# Reviewing a minibinder for a Bacillota tetratricopeptide repeat protein

The site on this target, a tetratricopeptide repeat-containing protein from Bacillota, posed a problem of mixed chemistry. Leucine, isoleucine, methionine and tyrosine side chains lay among lysines and arginines on a mostly helical surface, so a binder had to cover nonpolar groups while accommodating the charges beside them.

The target sequence was: MFFFKKKNQPTETVASITKTEVVGPDLRIRVEQLKNELEVANGDLRLQILNELGSKSFVLQETDAAIQYYEMSIQENRTLGKAYTDLLKLYNIKRKEAVNSKNDEQLQQYLSKIDDLMKLSKDVIRGLD

The starting design, a 63-residue minibinder, was: MSEEDERLKERALRHFRNIAKYADPEELEAFLTLFEKLAEGMENREELKRKLREIYEEVMRKR

The two are predicted to dock like this:
């Protein structure tokens, strides 16, 4: 079983955290600016803003917010890019939290979300909705 | 050879390359396994599996 469906002996890696963004007051200011822009954005611009909010929330370690923004992005445009892979990482963070805290409800919730996300790749490749 | 299977191969390779830009080593290995399973029903599955592994190994060399 891979890390998607059960614990893998190799632990989660922090090596995937980008070093191009520095956590600080500027990042939080940009998040608030993006939230305001999101309220009036449509189409491709909206998707870009959702992905930026997801990414920046992830860097800020605001896991629930990052999940929310990336789920909105994927719901509005089903693609297998950075939003997809980051969302999978975030689901695994929530899954590992549930294991560590023995929260079975959260564990089953995020196992299901992981399975659905993996199924999405199959549908996108084959052209199924 | 099925034209539909060639289109699916091209789509799978394009998507796998895109995932490979962002996935961690463990994630990419899991996706390689998933994509190889998706290939099993295709007439050109051996070529697809070979190309998927080539992308995987290329990315792993850079890390």
């Amino acid at each position: 079983m891979f890390f998607f469906k059960k614990k893998n002996q190799p632990t989660e890696t922090v090596a995937s955290i980008t070093k191009t963004e520095v956590v600080g007051p500027d990042l939080r200011i940009r998040v608030e600016q993006l939230k305001n822009e999101l309220e009036v954005a449509n189409g491709d611009l909206r998707l870009q803003i959702l992905n930026e909010l997801g990414s920046k929330s992830f860097v800020l370690q605001e896991t629930d917010a990052a999940i929310q923004y990336y789920e909105m992005s994927i719901q509005e445009n089903r693609t297998l890019g950075k939003a997809y892979t980051d969302l999978l990482k975030l689901y695994n963070i929530k899954r590992k939290e549930a294991v560590n805290s023995k929260n079975d409800e959260q564990l089953q919730q995020y196992l299901s979300k992981i399975d659905d996300l993996m199924k999405l790749s199959k549908d996108v490749i084959r052209g199924l909705d | 050879m099925s034209e539909e299977d060639e289109r699916l191969k091209e789509r799978a390779l394009r998507h796998f390359r895109n995932i490979a830009k962002y996935a961690d080593p463990e994630e990419l290995e899991a996706f390689l396994t998933l994509f190889e399973k998706l290939a099993e029903g295709m007439e050109n599955r051996e070529e697809l599996k070979r190309k998927l592994r080539e992308i995987y190994e290329e990315v792993m060399r850079k890390r």

Nothing was assayed; all structures and effects on binding were predicted by a model.

At the start, the binder's first helix lay against target L80, V124 and I125, and its second helix met target Y84, L88, K89 and M118. All mutations were in the binder, and residues numbered above 63 belong to the target. Each mutant was made from the best design so far and was carried forward only if it improved on it.

## 1. R11K/E27K

R11, in the first helix, hydrogen-bonded to the backbone of target V124 and I125, while E27, in the second, formed a salt bridge with target K89. Our model suggested that R11K/E27K severely hindered recognition of the target relative to the starting design.

The mutant could not be placed reliably. Lysine offers fewer hydrogen-bonding options than arginine, and a positive charge at position 27 could have repelled K89, but the two effects were not separable.

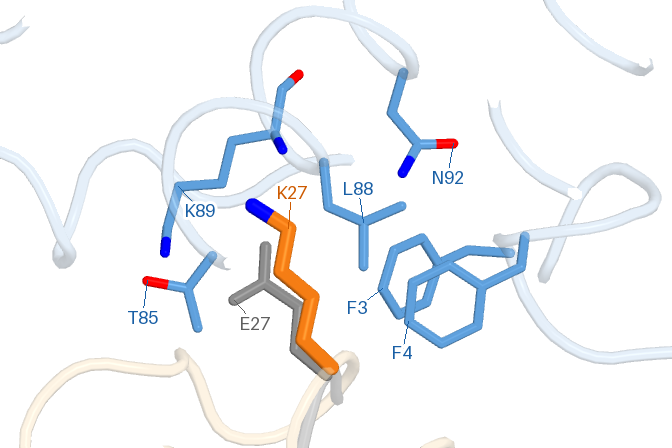
E27K is overlaid on the earlier design's pose near target T85, L88, K89 and N92, with the old side chain gray, the new one orange and target residues blue. The close-ups each come from a single predicted structure, whose polar contacts are dashed; the discussion ignores those that don't recur across predictions.

## 2. E27R/L38Y

This mutant changed E27, the partner of target K89, and L38, which rested against target K122 farther along the second helix. According to the structural model, E27R/L38Y greatly decreased binding to the target.

No dependable arrangement of the complex emerged. Charge reversal beside K89 was again a plausible cause, although the bulkier tyrosine could also have contributed.

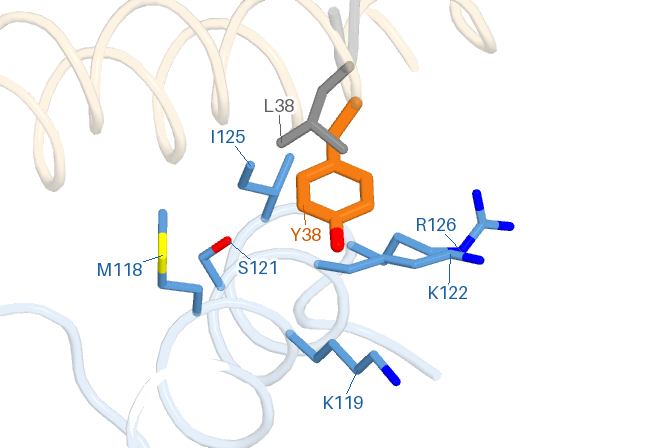
L38Y is shown with target M118, K122, I125 and R126.

## 3. L8W/H15M

In the first helix, L8 touched target R126, and H15 lay against target L80, V124 and I125. The L8W/H15M mutant was predicted to bind far less tightly than the starting design.

Its position on the target was uncertain, leaving no contacts to interpret. The large indole may have been hard to fit, or position 15 may have needed a polar group.

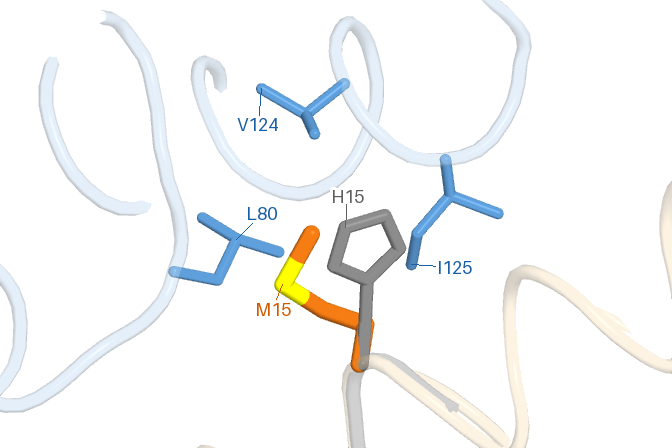
H15M is overlaid on the earlier design's pose beside target L80, V124 and I125.

## 4. I19H

I19, in the first helix, made a nonpolar contact with L80 in a target loop. Carrying I19H, the binder was badly impaired in predicted binding relative to the starting design.

The model found no convincing placement. A polar, flat imidazole was probably a poor substitute for an aliphatic side chain against leucine.

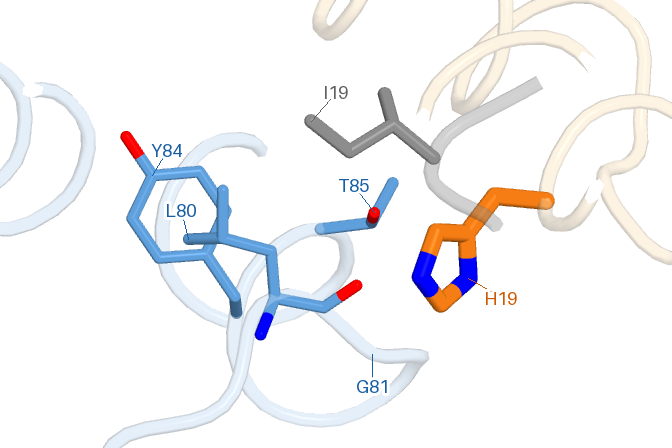
I19H is shown with target L80, G81, Y84 and T85.

## 5. H15E

Here H15, which contacted target L80, V124 and I125, was changed on its own. Given H15E, the mutant was expected to surpass the starting design in binding by a wide margin, and it became the best design so far.

E15 still touched L80 and I125 but no longer V124, and binder R11 lost its hydrogen bond to the V124 backbone. These contacts did not explain the gain. One possibility was that glutamate suited the site's positive charge while its methylene groups preserved some packing.

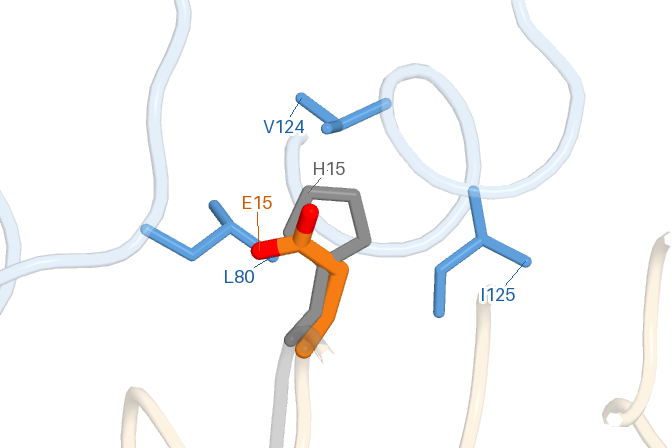
H15E is shown beside target L80, V124 and I125.

## 6. E15D

The newly installed E15 lay against target L80 and I125. With E15D, the complex was predicted to form much less readily than with the best design so far.

No trustworthy structure resulted. Since aspartate kept the charge, negative charge alone was evidently insufficient. Holding a carboxylate one methylene closer to the helix may have pressed it against nonpolar surface with little access to water.

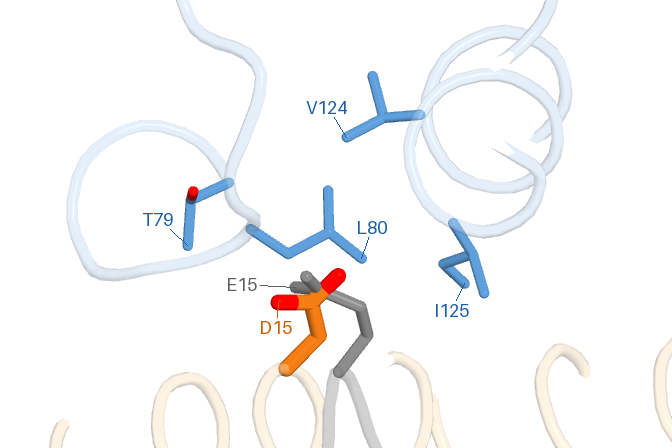
E15D is shown with target T79, L80, V124 and I125.

## 7. R11V/N18E

R11 touched target I125 and hydrogen-bonded to its backbone, while N18, also in the first helix, only grazed target L80. Our model suggested that R11V/N18E strongly hindered recognition compared with the H15E design.

The binder shifted on the target. V11 still touched I125 but lacked the hydrogen bond, and E18 made only slight contact with target T85. Losing arginine's anchor may have allowed the shift, though N18E could have shared responsibility.

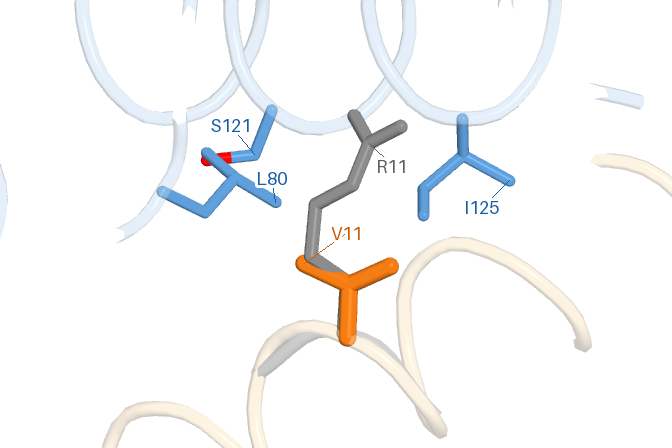
R11V is shown near target L80, S121 and I125, with the old binder overlaid on the new pose.

## 8. L8E/E27Q

L8 lay against target I125 and R126, and E27 contacted target L88 as well as its salt-bridge partner K89. According to the structural model, L8E/E27Q decreased binding relative to the best design so far.

E8 retained only R126. Q27 touched K89 without a salt bridge and hydrogen-bonded to the backbone of target T85. Elsewhere, binder E15 exchanged its I125 contact for a hydrogen bond to the L80 backbone, and the backbone of binder Y22 lost its bond to K89. The new hydrogen bonds apparently did not repay these losses.

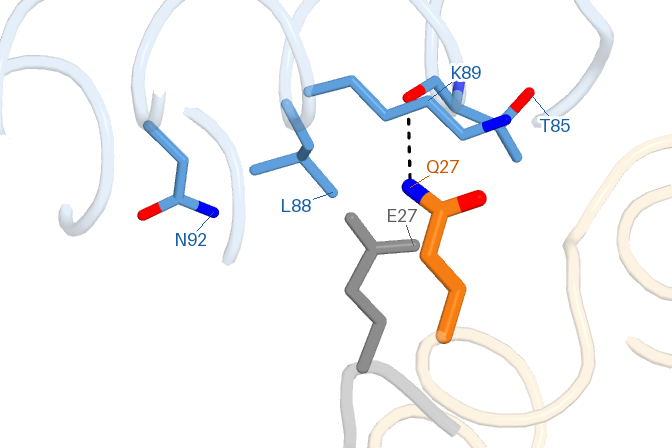
E27Q is shown with target T85, L88, K89 and N92.

## 9. I19A/A30G

I19 sat against target L80 and Y84, while A30, in the second helix, just brushed target M118. The I19A/A30G mutant was predicted to bind much less tightly than the best design so far.

The model could not settle on a binding mode. Alanine probably left a gap beside L80 and Y84, and glycine may have loosened the second helix; either could have been responsible.

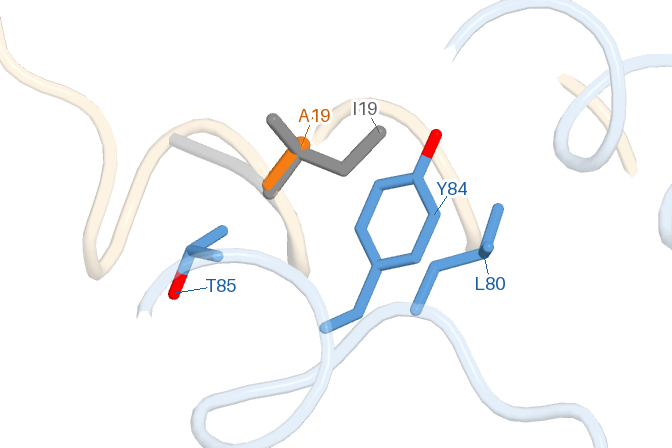
I19A is overlaid on the earlier design's pose beside target L80, Y84 and T85.

## 10. L34H

L34, in the second helix, rested against target M118 and K122. Carrying L34H, the binder was impaired in modelled binding relative to the H15E design.

H34 kept the M118 contact, lost K122, and hydrogen-bonded to the M118 backbone and to target S121. In these surroundings, the bonds may not have covered the cost of stripping water from a polar ring.

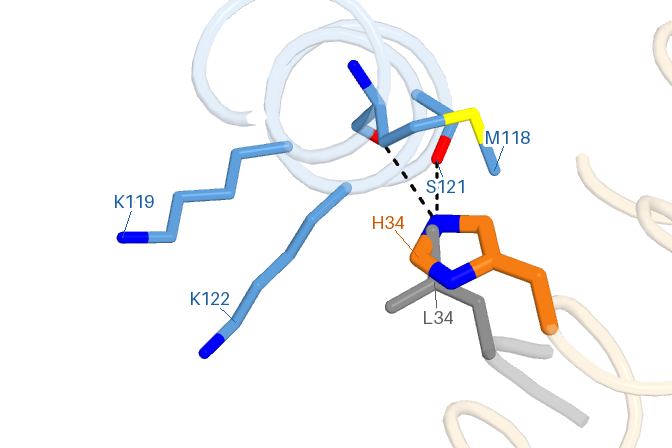
L34H is shown with target M118, K119, S121 and K122.

## 11. F31L/L34H

F31 contacted target Y84, L88 and M118, one helical turn from L34 and its contacts with M118 and K122. Given F31L/L34H, the mutant was expected to surpass the best design so far in binding, and both mutations were carried forward with H15E.

L31 touched L88 and M118, and H34 made the same contacts as in mutant 10. Binder R11 moved its hydrogen bond from the I125 backbone to that of V124, which it now also lay against. Binder I19 reached target G81, and E27 lost its salt bridge.

Comparison with mutant 10 isolated F31L as helpful when H34 was present, perhaps because the smaller side chain let the helices settle differently. Whether it would have helped beside L34 was not tested.

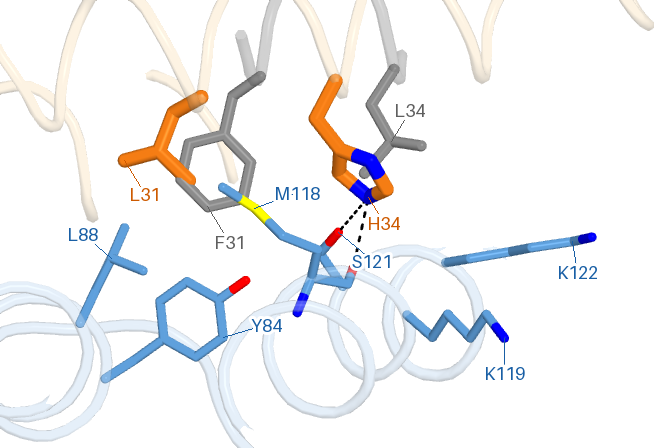
F31L/L34H is shown with target Y84, L88, M118 and S121.

## 12. L31V

L31 now spanned target L88 and M118. With L31V, the complex was predicted to form less readily than with the best design so far.

V31 reached only M118, and binder I19 lost both its G81 contact and the hydrogen bond from its backbone to target T85. Valine was probably too short to span the patch, and its β-branching is also less favorable in a helix.

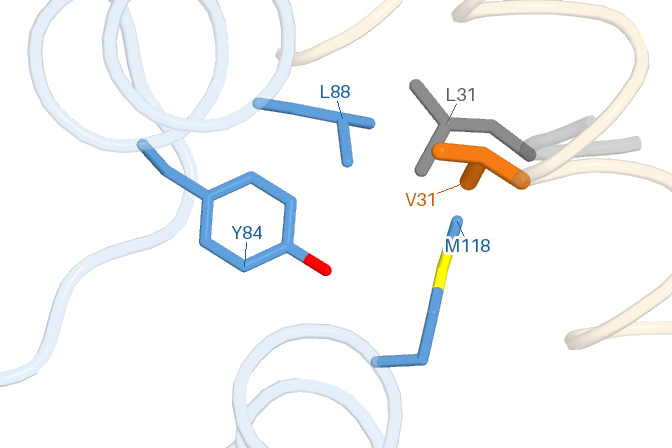
L31V is shown with target Y84, L88 and M118.

## 13. E15R/E27Y

E15 touched target L80, V124 and I125, while E27 lay against target L88 and K89 and hydrogen-bonded to target N92. Our model suggested that E15R/E27Y severely hindered recognition relative to the best design so far.

There was no reliable complex to inspect. Removing two negative charges and adding a positive one probably worked against this basic surface, although the added bulk could also have mattered.

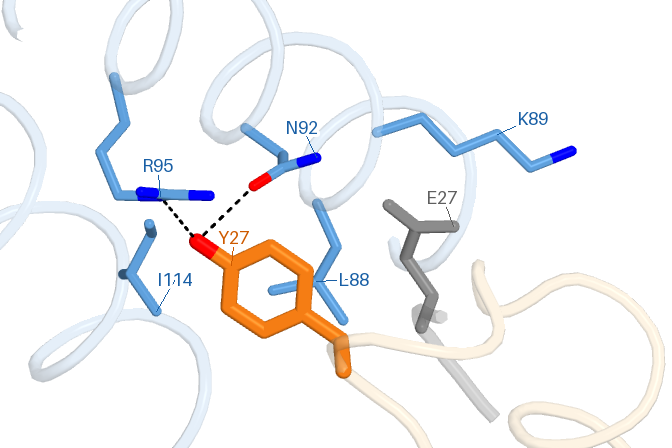
E27Y is shown with target L88, K89, N92 and R95.

## 14. A23G/L31Q

A23, in the loop between the first two helices, lightly touched target T85 and K89, and L31 contacted target L88 and M118. According to the structural model, A23G/L31Q sharply decreased binding compared with the best design so far.

Q31 instead touched and hydrogen-bonded to target Y84. Other contacts rearranged: new hydrogen bonds reached target L80 and R126, but binder L8 lost I125, and I19 lost G81 and its backbone bond to T85. Leaving the nonpolar patch may have been costly, as may the flexibility of a glycine in the loop.

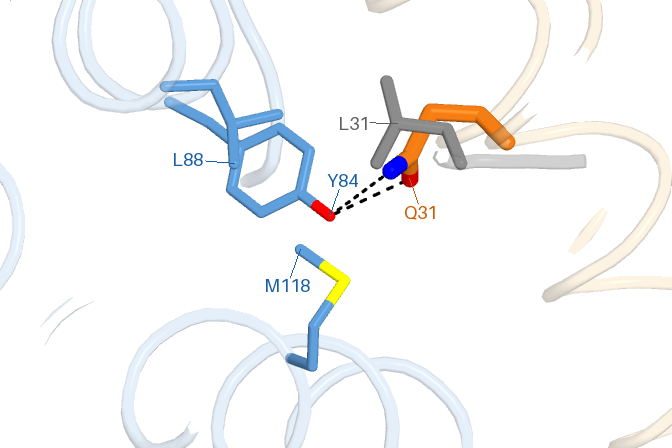
L31Q is shown with target Y84, L88 and M118.

## 15. E15N/I19L

E15 lay against target L80, V124 and I125. One turn away, I19 touched target L80, G81 and Y84, and its backbone hydrogen-bonded to T85. Given E15N/I19L, the mutant was expected to surpass the best design so far in binding, and both mutations were kept.

N15 touched only L80, while L19 fitted against L80, Y84 and T85. Binder N18 gained a hydrogen bond to the L80 backbone, A23 settled against T85, and R11 returned from V124 to the I125 backbone. The Y22 backbone lost its bond to K89. A closer fit around L80 and T85 may have explained the gain, but neither mutation could be credited separately.

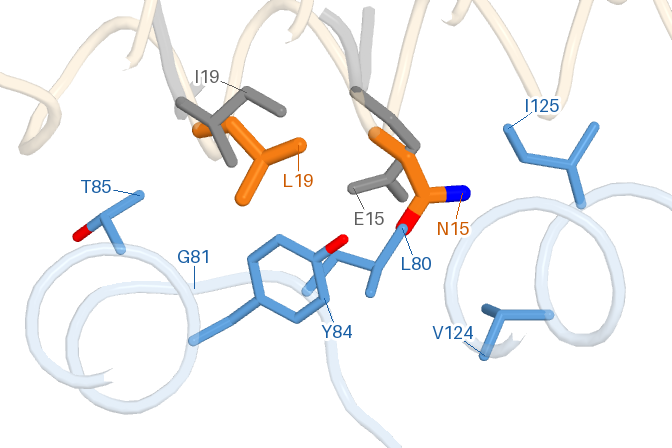
E15N/I19L is shown with target L80, G81, Y84, T85, V124 and I125.

## 16. A23N

The methyl group of loop residue A23 now rested against target T85. Carrying A23N, the binder was greatly impaired in predicted binding relative to the best design so far.

N23 scarcely reached T85, and binder L19 lost that contact. Salt bridges from binder D24 to target K89 and from binder E26 to target R95 also disappeared. The larger, polar side chain probably disturbed the loop's close approach and displaced its acidic neighbors.

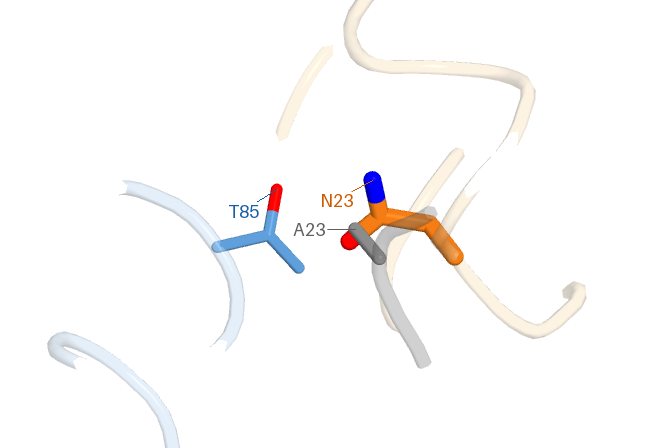
A23N is shown beside target T85.

## The final design

The best design overall was mutant 15, which carried H15N/I19L/F31L/L34H relative to the start and was predicted to bind far better than the starting design.

Its sequence was: MSEEDERLKERALRNFRNLAKYADPEELEALLTHFEKLAEGMENREELKRKLREIYEEVMRKR

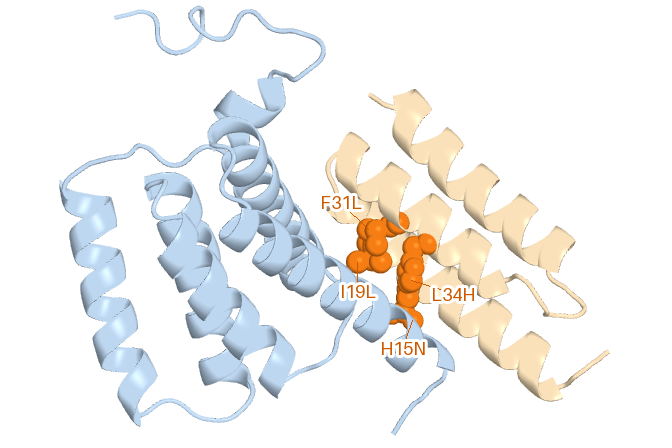
The whole final complex is shown with the target pale blue, the binder pale orange and the side chains that differ from the start as orange spheres.

## What the target wanted from a binder

The predictions favored a nonpolar center built from medium-sized aliphatic side chains: binder L19 against target L80, Y84 and T85, and binder L31 against target Y84, L88 and M118. Binder L8, A12, Y22, F35 and L38 extended the packing, though none was varied alone.

Polar groups surrounded this center. Binder R11 and N18 bonded to the target backbone at I125 and L80. H34 bonded to target M118 and S121 but was favored only alongside L31. Position 15 did best as glutamate, or as asparagine together with L19. A small alanine at position 23 appeared to keep binder D24 near target K89 and binder E26 near target R95 and K96, while E27 hydrogen-bonded to target N92.

The predictions disfavored aspartate at binder position 15, histidine at 19, asparagine at 23 and valine at 31, each as a single mutation. Paired mutations gave less specific warnings against replacing R11 or E27, introducing glycine, placing glutamine at 31, and bringing extra positive charge or bulky aromatic rings to this site.